The target is an EthD family reductase from Alkalihalobacterium.

Target sequence: MAKLLVVYDQPTNKEGFDAHYFGTHIPLAEKLPNVKSVQANRVLGVQNSDLNPYLVVQIEFDNMEELNQNMGSPQGKELTADGKNLMEFISKPPTIMIVD

Starting antibody Fv, numbered sequentially along each chain: VH: EVQLLESGGDLIQPGGSLRLSCAASGVTISNYMMSWVRQAPGKGLEWVSIILPFGTTSYADSVKGRFTISRDNSKNTLYLQMHSLRAEDTAVYYCARYKFPPSLDVWGKGTTVTVSS VL: DIVMTQSPSFLSASVGDRVTITCRASQGISDRLAWYQQKPGKAPKLLIQAASTLRSGVPSRFSGSGSGTEFTLTISSLQPEDFATYYCQQLRRLPWTFGQGTKVEIK

Modelled complex:
Amino acid sequence: MAKLLVVYDQPTNKEGFDAHYFGTHIPLAEKLPNVKSVQANRVLGVQNSDLNPYLVVQIEFDNMEELNQNMGSPQGKELTADGKNLMEFISKPPTIMIVD
Amino acid sequence: EVQLLESGGDLIQPGGSLRLSCAASGVTISNYMMSWVRQAPGKGLEWVSIILPFGTTSYADSVKGRFTISRDNSKNTLYLQMHSLRAEDTAVYYCARYKFPPSLDVWGKGTTVTVSS
Amino acid sequence: DIVMTQSPSFLSASVGDRVTITCRASQGISDRLAWYQQKPGKAPKLLIQAASTLRSGVPSRFSGSGSGTEFTLTISSLQPEDFATYYCQQLRRLPWTFGQGTKVEIK
């Protein structure tokens, strides 16, 4: 099992971020050919951290090979390119981690 | 088949209040961004408000502070609560569903609000 | 706010004519544009989404093109049932603004 764990900090424009993320970015992630699941959750609280996160997203794949194939696909490239559209609503790119 | 049906439009005096409803069938509206759009007589379309699945709302400046969009998930119904109505709020009000690729792909048939002395 | 400007505002054409309606955005909107048809007394009907994707069930004589700030709706051979007002809408940024509309009448 392999996951992309994506953490967005508080947006500079919450309404614009939410509209674009839910209306465009998530649908693009759901078009990935072999994605196992896409889950997005708002952060309700943080302890023991200087981070100010807003949204945590997990994109799950069966394994690391599937993750690489999906992200390299036309759909995966479209998803990554849409990250530029989100930058209008946030001050810095999200933190992206690959986890098991 | 997805269907949206608006109701609650009426003739009302300036300063009055009115609540519009949009009953949905064939779709669970809590899964979608839902919008109100209005059209004054003989005029073009004007976006009014949106509610998102996370509950975030947004409004056109012309209605901000006077209108409230909401939904009742158990009744699968969208609402527009209108207060402090003005003559310029006279319009046909449509509810509409957002769907990717970006568009309002399903519209109700509209309900008419007339604000007149 | 992103201002959407349609041209022309009014158009008179004959059955069989090729009709082109343009829509210009005051800022780049990528392909986040929809086209609607509205007949008198009726709700708008979606024709084109994402600037160029024809909705299922819409006649193939309708097509859309453009990206960024300039967009076109084309009717390749105007039919009597195409009498309507046409609107573009940007869905890139809230508020989701519409063009002022283009009324198409048969001459």

All structures and effects on binding here are computed estimates, untested by experiment.

Q: Say whether heavy-chain N31I, M33W and F100L with light-chain R32N raise predicted binding over the starting design, the first reference.

A: They don't; they lower it sharply. The mutant cannot be placed reliably on the target. In the reference, heavy-chain M33 rests on target A19, heavy-chain F100 covers target T24, P27 and L28, and light-chain R32 forms a salt bridge with target D82. Heavy-chain N31 has no steady partner. No single swap can be blamed.

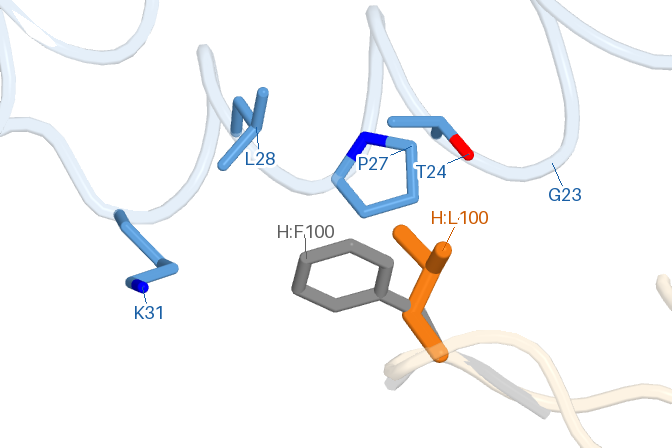
Heavy-chain F100L laid onto the earlier pose near target T24, P27 and L28, with the old side chain gray, the new one orange and the target blue. Only one of the repeated predictions is pictured each time, with dashes for its possible hydrogen bonds; the text counts only contacts that most of the models share.

Q: State whether heavy-chain F100L with light-chain R32S is favourable or unfavourable for predicted binding.

A: Strongly unfavourable, again without a dependable pose. Leucine offers the target's helix less surface than phenylalanine, and serine cannot keep the salt bridge to target D82. Either could matter.

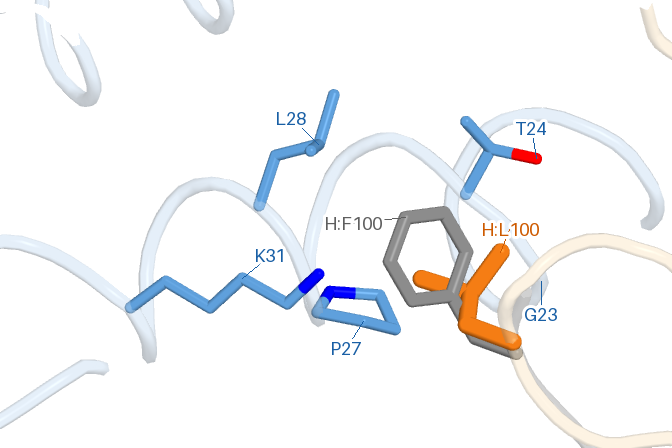
Heavy-chain F100L beside target T24, P27 and L28.

Q: Is heavy-chain F54I with light-chain R92L harmful or helpful to the modelled complex?

A: Helpful, and this mutant becomes the reference. In CDR-H2, F54 lay against target R42 and L55; isoleucine meets target F22 and R42, and its backbone hydrogen-bonds to R42. Light-chain 92 gives up a salt bridge with target E88 and only grazes target H20 and N85, while heavy-chain F100 now reaches target K31. The branched side chain may seat CDR-H2 better, but the swaps share the credit.

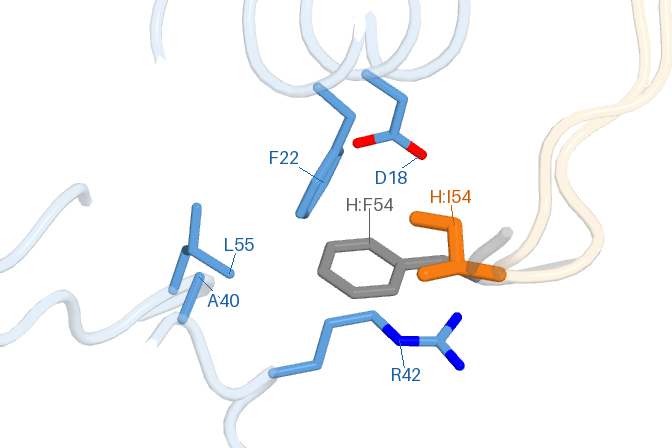
Heavy-chain F54I among target F22, R42 and L55.

Q: Would the light-chain L92K mutant be predicted to outcompete the reference?

A: No, plausibly it would lose. Leucine brushed target H20 and N85; lysine brushes only N85 and forms no salt bridge, so its charge seems to earn nothing. Heavy-chain T56 also loses its close fit against target E15, and heavy-chain F100 its contact with target K31.

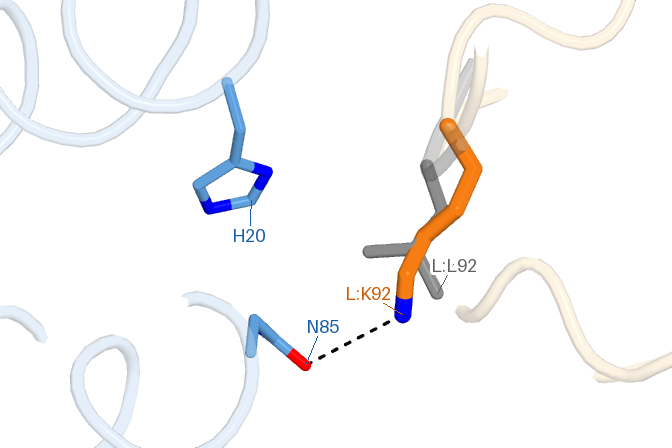
Light-chain L92K near target H20 and N85.

Q: Say whether light-chain W96F raises predicted binding.

A: It doesn't; it lowers it. This CDR-L3 tryptophan had no steady target contact. Phenylalanine skims target A19, and light-chain L94 gains target E15, so the contacts do not explain the drop.

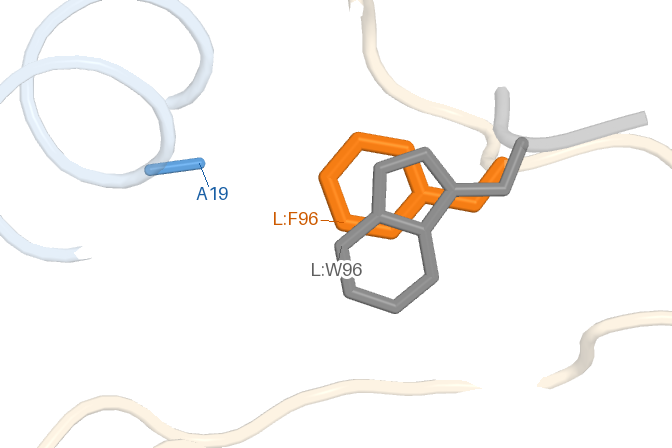
Light-chain W96F near target A19.

Q: State whether heavy-chain I54P, T56E and F100W with light-chain L92W are favourable or unfavourable for predicted binding.

A: Very unfavourable, and the mutant's position on the target is uncertain. Heavy-chain T56 hydrogen-bonded to target K14 and D18, and glutamate there may be repelled by target E15 and D18. Proline constrains the backbone that bonded to target R42, while the tryptophans add bulk at a well-fitted site and a peripheral one. These possible causes cannot be separated.

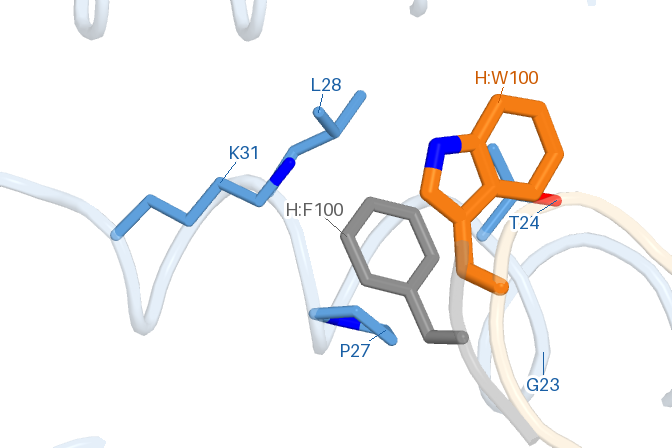
Heavy-chain F100W beside target T24, P27 and L28.

Q: Is heavy-chain F100Y harmful or helpful to the modelled complex?

A: Very harmful. The CDR-H3 ring still covers target T24, P27 and L28 but no longer meets K31, and heavy-chain T56 loses its hydrogen bond to target K14. Tyrosine adds only a hydroxyl, which suggests that this largely nonpolar patch fits phenylalanine closely and leaves the polar group without a partner.

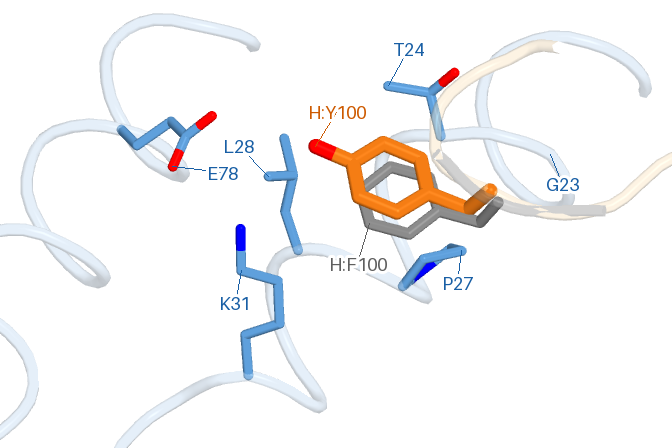
Heavy-chain F100Y beside target T24, P27, L28 and K31.

Q: Would a mutant with heavy-chain I54F and T56S and light-chain L92Y and L94V be predicted to outcompete the reference?

A: No, plausibly it would lose badly, and no trustworthy pose emerges. The heavy-chain swaps replace the isoleucine against target F22 and R42 and remove a methyl group beside target E15 and D18. The light-chain swaps enlarge a marginal residue and shorten the leucine resting on target A19. Their separate effects are unknown.

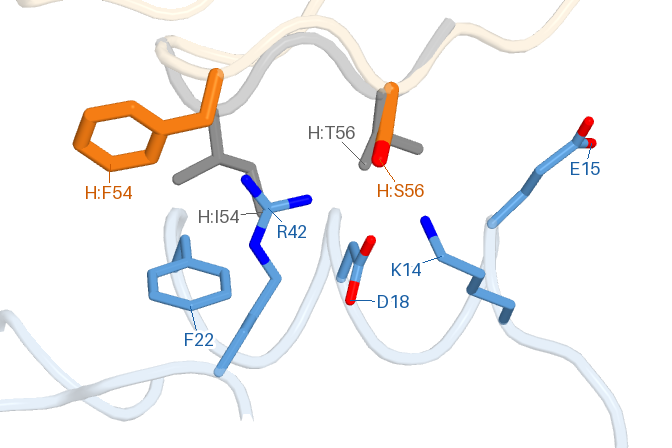
Heavy-chain I54F and T56S laid onto the earlier pose near target E15, D18, F22 and R42.

Q: Say whether heavy-chain Y98R with light-chain L92G raises predicted binding.

A: It doesn't; binding is expected to fall steeply, with no clear placement. In CDR-H3, Y98 lay against target G23 and hydrogen-bonded to its backbone. Flexible arginine may be a poor substitute for that ring, although glycine could also loosen CDR-L3.

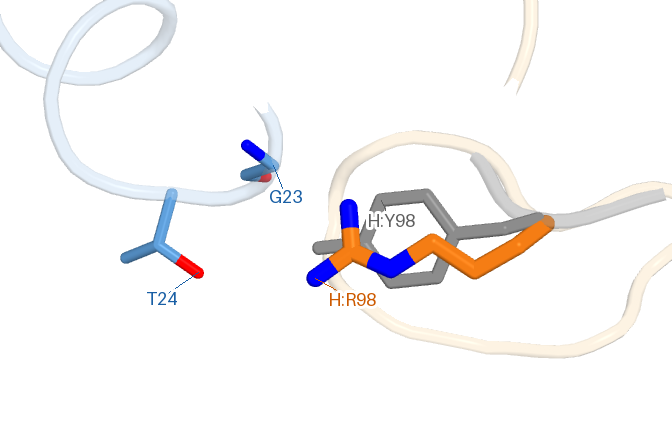
Heavy-chain Y98R laid onto the earlier pose near target G23 and T24.

Q: State whether heavy-chain I50Y, Y98W and F100Y with light-chain R93N are favourable or unfavourable for predicted binding.

A: Markedly unfavourable, leaving the pose unresolved. F100Y was already costly alone. In addition, tryptophan lacks the hydroxyl of heavy-chain Y98 beside target G23, heavy-chain 50 grows where it only grazed target A19, and light-chain 93 loses the charge that paired with target E88.

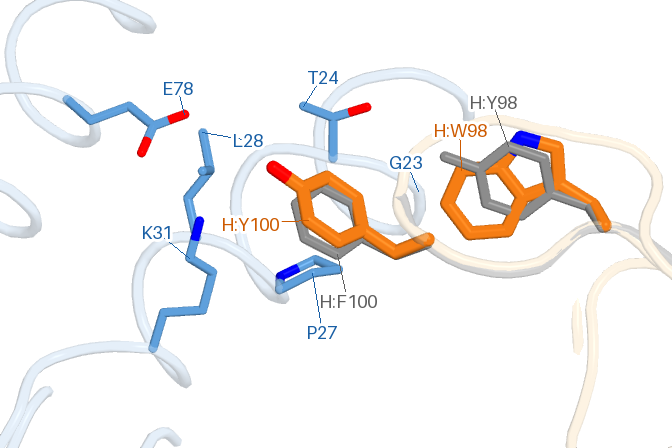
Heavy-chain F100Y and Y98W laid onto the earlier pose near target G23, T24, P27 and L28.

Q: Are heavy-chain M33Q, T56R and T57W with light-chain R93Y harmful or helpful to the modelled complex?

A: Very harmful, despite new bonds. Heavy-chain Q33 keeps methionine's contact with target A19 and bonds to its backbone. Heavy-chain R56 trades threonine's hydrogen bonds for a salt bridge with target D18 and a bond to target Y54, but sits near the like charge of target R42. Heavy-chain 57 still only skims target E15.

Light-chain Y93 exchanges the salt bridge with target E88 for contact with E88 and F89 and a bond to the target's N85 backbone. Meanwhile, heavy-chain I54 lets go of target R42, and heavy-chain S58 loses its bond to target E15. A displaced CDR-H2 may outweigh the gains.

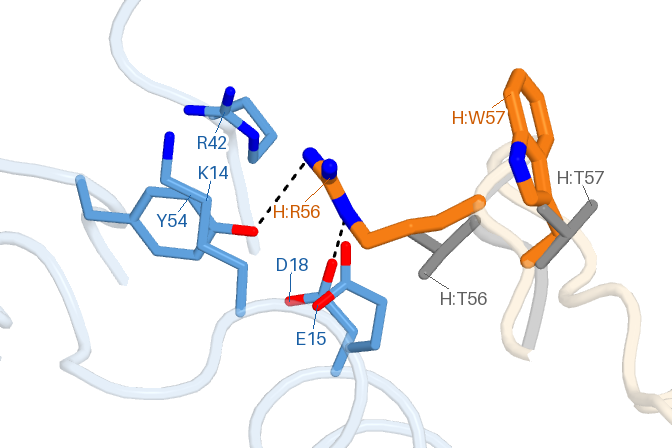
Heavy-chain T56R and T57W near target E15, D18, R42 and Y54.

Q: Would the heavy-chain Y98S mutant be predicted to outcompete the reference?

A: No, plausibly it would lose by a wide margin, and it cannot be positioned with confidence. Serine keeps a hydroxyl but is probably too short to reach target G23. Tyrosine's particular shape may also support CDR-H3.

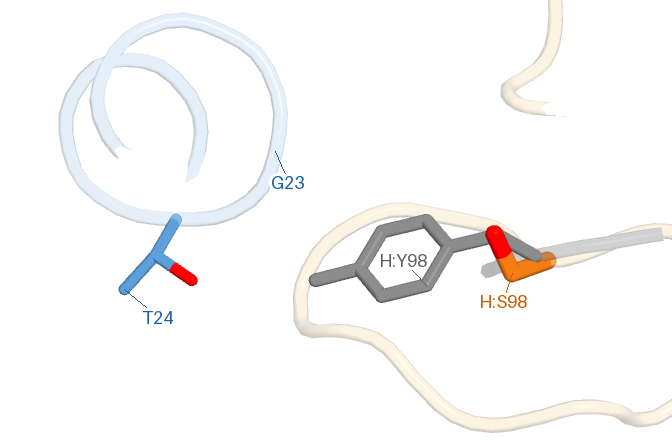
Heavy-chain Y98S laid onto the earlier pose near target G23 and T24.

Q: Say whether heavy-chain L52F raises predicted binding.

A: It does, and this mutant becomes the reference. Leucine met only target D18, whereas phenylalanine spans D18, A19 and F22. Heavy-chain P53 joins it on target F22, and heavy-chain M33 shifts from target A19 to F22 and G23. The fuller nonpolar cluster apparently outweighs the lost hydrogen bonds from heavy-chain I54 to target R42 and heavy-chain T56 to target K14.

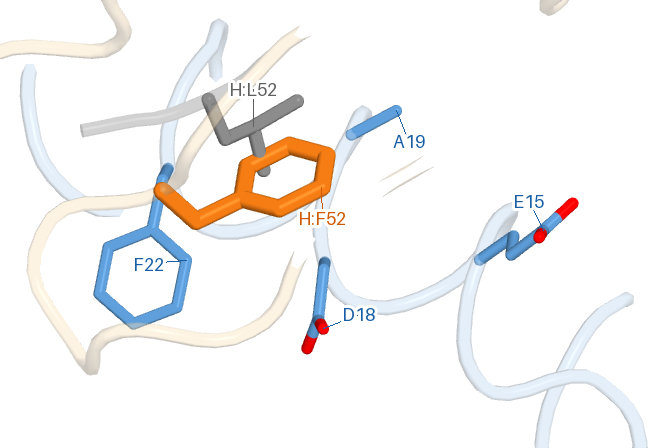
Heavy-chain L52F beside target D18, A19 and F22.

Q: State whether heavy-chain N31D with light-chain R93Y is favourable or unfavourable for predicted binding.

A: Strongly unfavourable. Heavy-chain 31, in CDR-H1, has no steady contact before or after. Light-chain Y93 hydrogen-bonds to target E88 and lies against E88 and F89, but arginine's salt bridge is gone. That loss may be the cost, or the added negative charge may be.

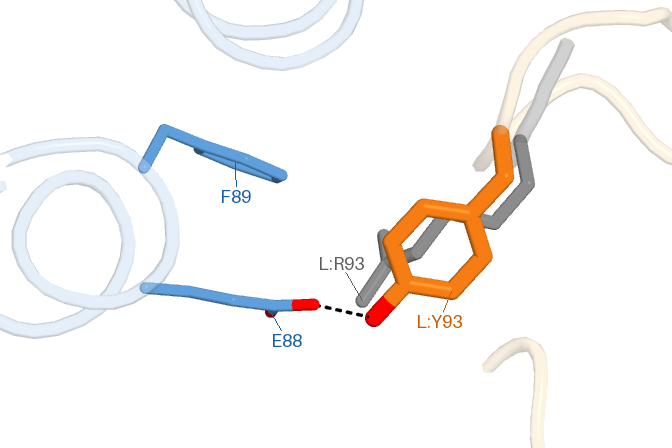
Light-chain R93Y beside target E88 and F89.

Q: Are light-chain R55H, L92R, R93Y and W96F harmful or helpful to the modelled complex?

A: Helpful, and this mutant becomes the reference. Light-chain 92, previously without a steady partner, now forms a salt bridge with target E88 and leans on F89. Light-chain Y93 makes the same contacts as in the previous mutant, so R92 may be supplying the charge it lacks.

Light-chain F96 settles on target A19, light-chain L94 gains target E15, and light-chain 55 still has no steady contact. Heavy-chain P102 meets target G23 as heavy-chain Y98 leaves it, and heavy-chain S58 fits less closely against target E15. Since W96F was unfavourable alone, context seems to matter, and the gain belongs to the set.

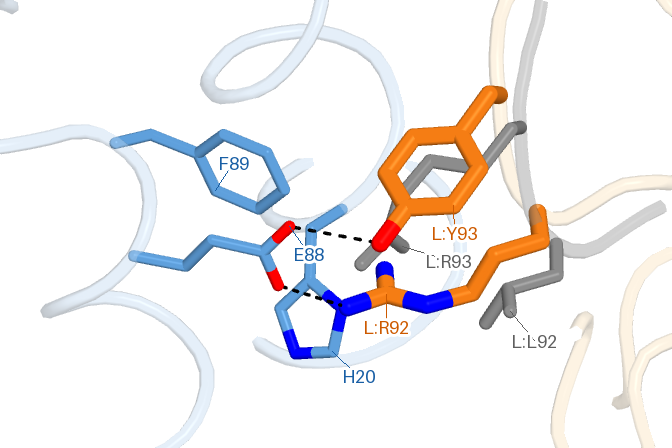
Light-chain R93Y and L92R near target H20, E88 and F89.

Q: Would a mutant with heavy-chain I54P, G55D and S58A and light-chain F96W be predicted to outcompete the reference?

A: No, plausibly it would lose heavily. Heavy-chain 54 abandons target F22, R42 and L55, heavy-chain 55 gains no partner, and heavy-chain A58 touches target E15 without serine's hydrogen bond. Heavy-chain F52 and P53 come off target F22, heavy-chain T56 leaves target R42, and light-chain W96 only grazes target A19.

Heavy-chain Y98 regains target G23 and light-chain R32 rests on target T24, but these do not compensate. Adding proline and removing glycine may distort the CDR-H2 turn.

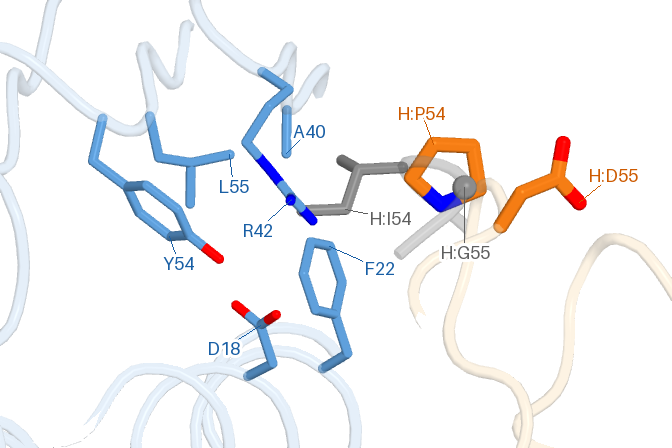
Heavy-chain I54P and G55D near target F22, R42 and L55.

Q: Say whether heavy-chain T56A and F100L raise predicted binding.

A: They don't; they lower it greatly, and the pose becomes unreliable. Alanine cannot make threonine's hydrogen bond to target D18 and offers less surface to target R42. Leucine removes the ring from target T24, P27 and L28. Either loss could be responsible.

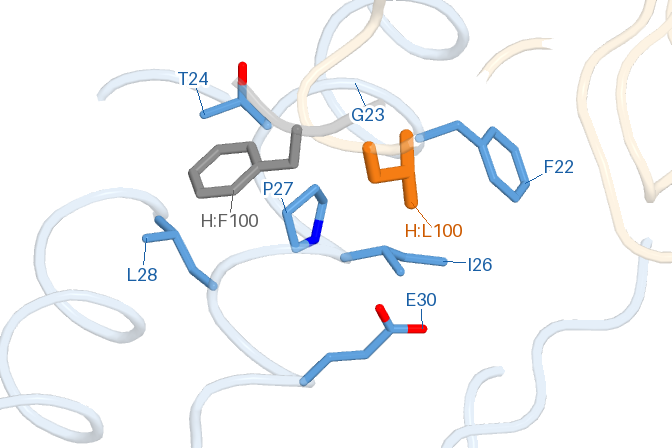
Heavy-chain F100L beside target T24, P27 and L28.

The best design overall carries heavy-chain L52F and F54I and light-chain R55H, R93Y and W96F, with light-chain 92 back at arginine. It is predicted to bind far better than the start, through a confidently modelled interface.

Final sequence: VH: EVQLLESGGDLIQPGGSLRLSCAASGVTISNYMMSWVRQAPGKGLEWVSIIFPIGTTSYADSVKGRFTISRDNSKNTLYLQMHSLRAEDTAVYYCARYKFPPSLDVWGKGTTVTVSS VL: DIVMTQSPSFLSASVGDRVTITCRASQGISDRLAWYQQKPGKAPKLLIQAASTLHSGVPSRFSGSGSGTEFTLTISSLQPEDFATYYCQQLRYLPFTFGQGTKVEIK

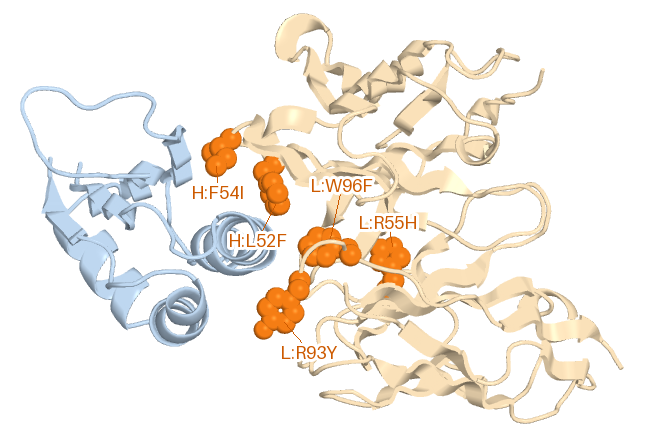
The whole final complex, with the target pale blue, the binder pale orange and side chains that differ from the start as orange spheres.

For this target, the predictions favour nonpolar cover around its F22: phenylalanine at heavy-chain 52 and isoleucine at 54, flanked by heavy-chain M33 and P53. They favour phenylalanine at heavy-chain 100 over target T24, P27 and L28, and tyrosine at heavy-chain 98, even though the latter's direct contact is not always present.

The best model has small hydroxyl side chains at heavy-chain 56 and 58 bonding to target D18 and E15, and light-chain R32 bonding to target T24. Light-chain L94 and F96 cover target A19. Every reference keeps an arginine at light-chain 92 or 93 paired with target E88, and the best combines R92 with Y93, both also touching target F89.

The clearest swaps to avoid, each tested alone, are heavy-chain F100Y and Y98S and, less severely, light-chain L92K. On weaker evidence from combined swaps, the predictions also disfavour leucine or tryptophan at heavy-chain 100, proline at heavy-chain 54, a charged residue at heavy-chain 56, and leaving target E88 without a positive partner.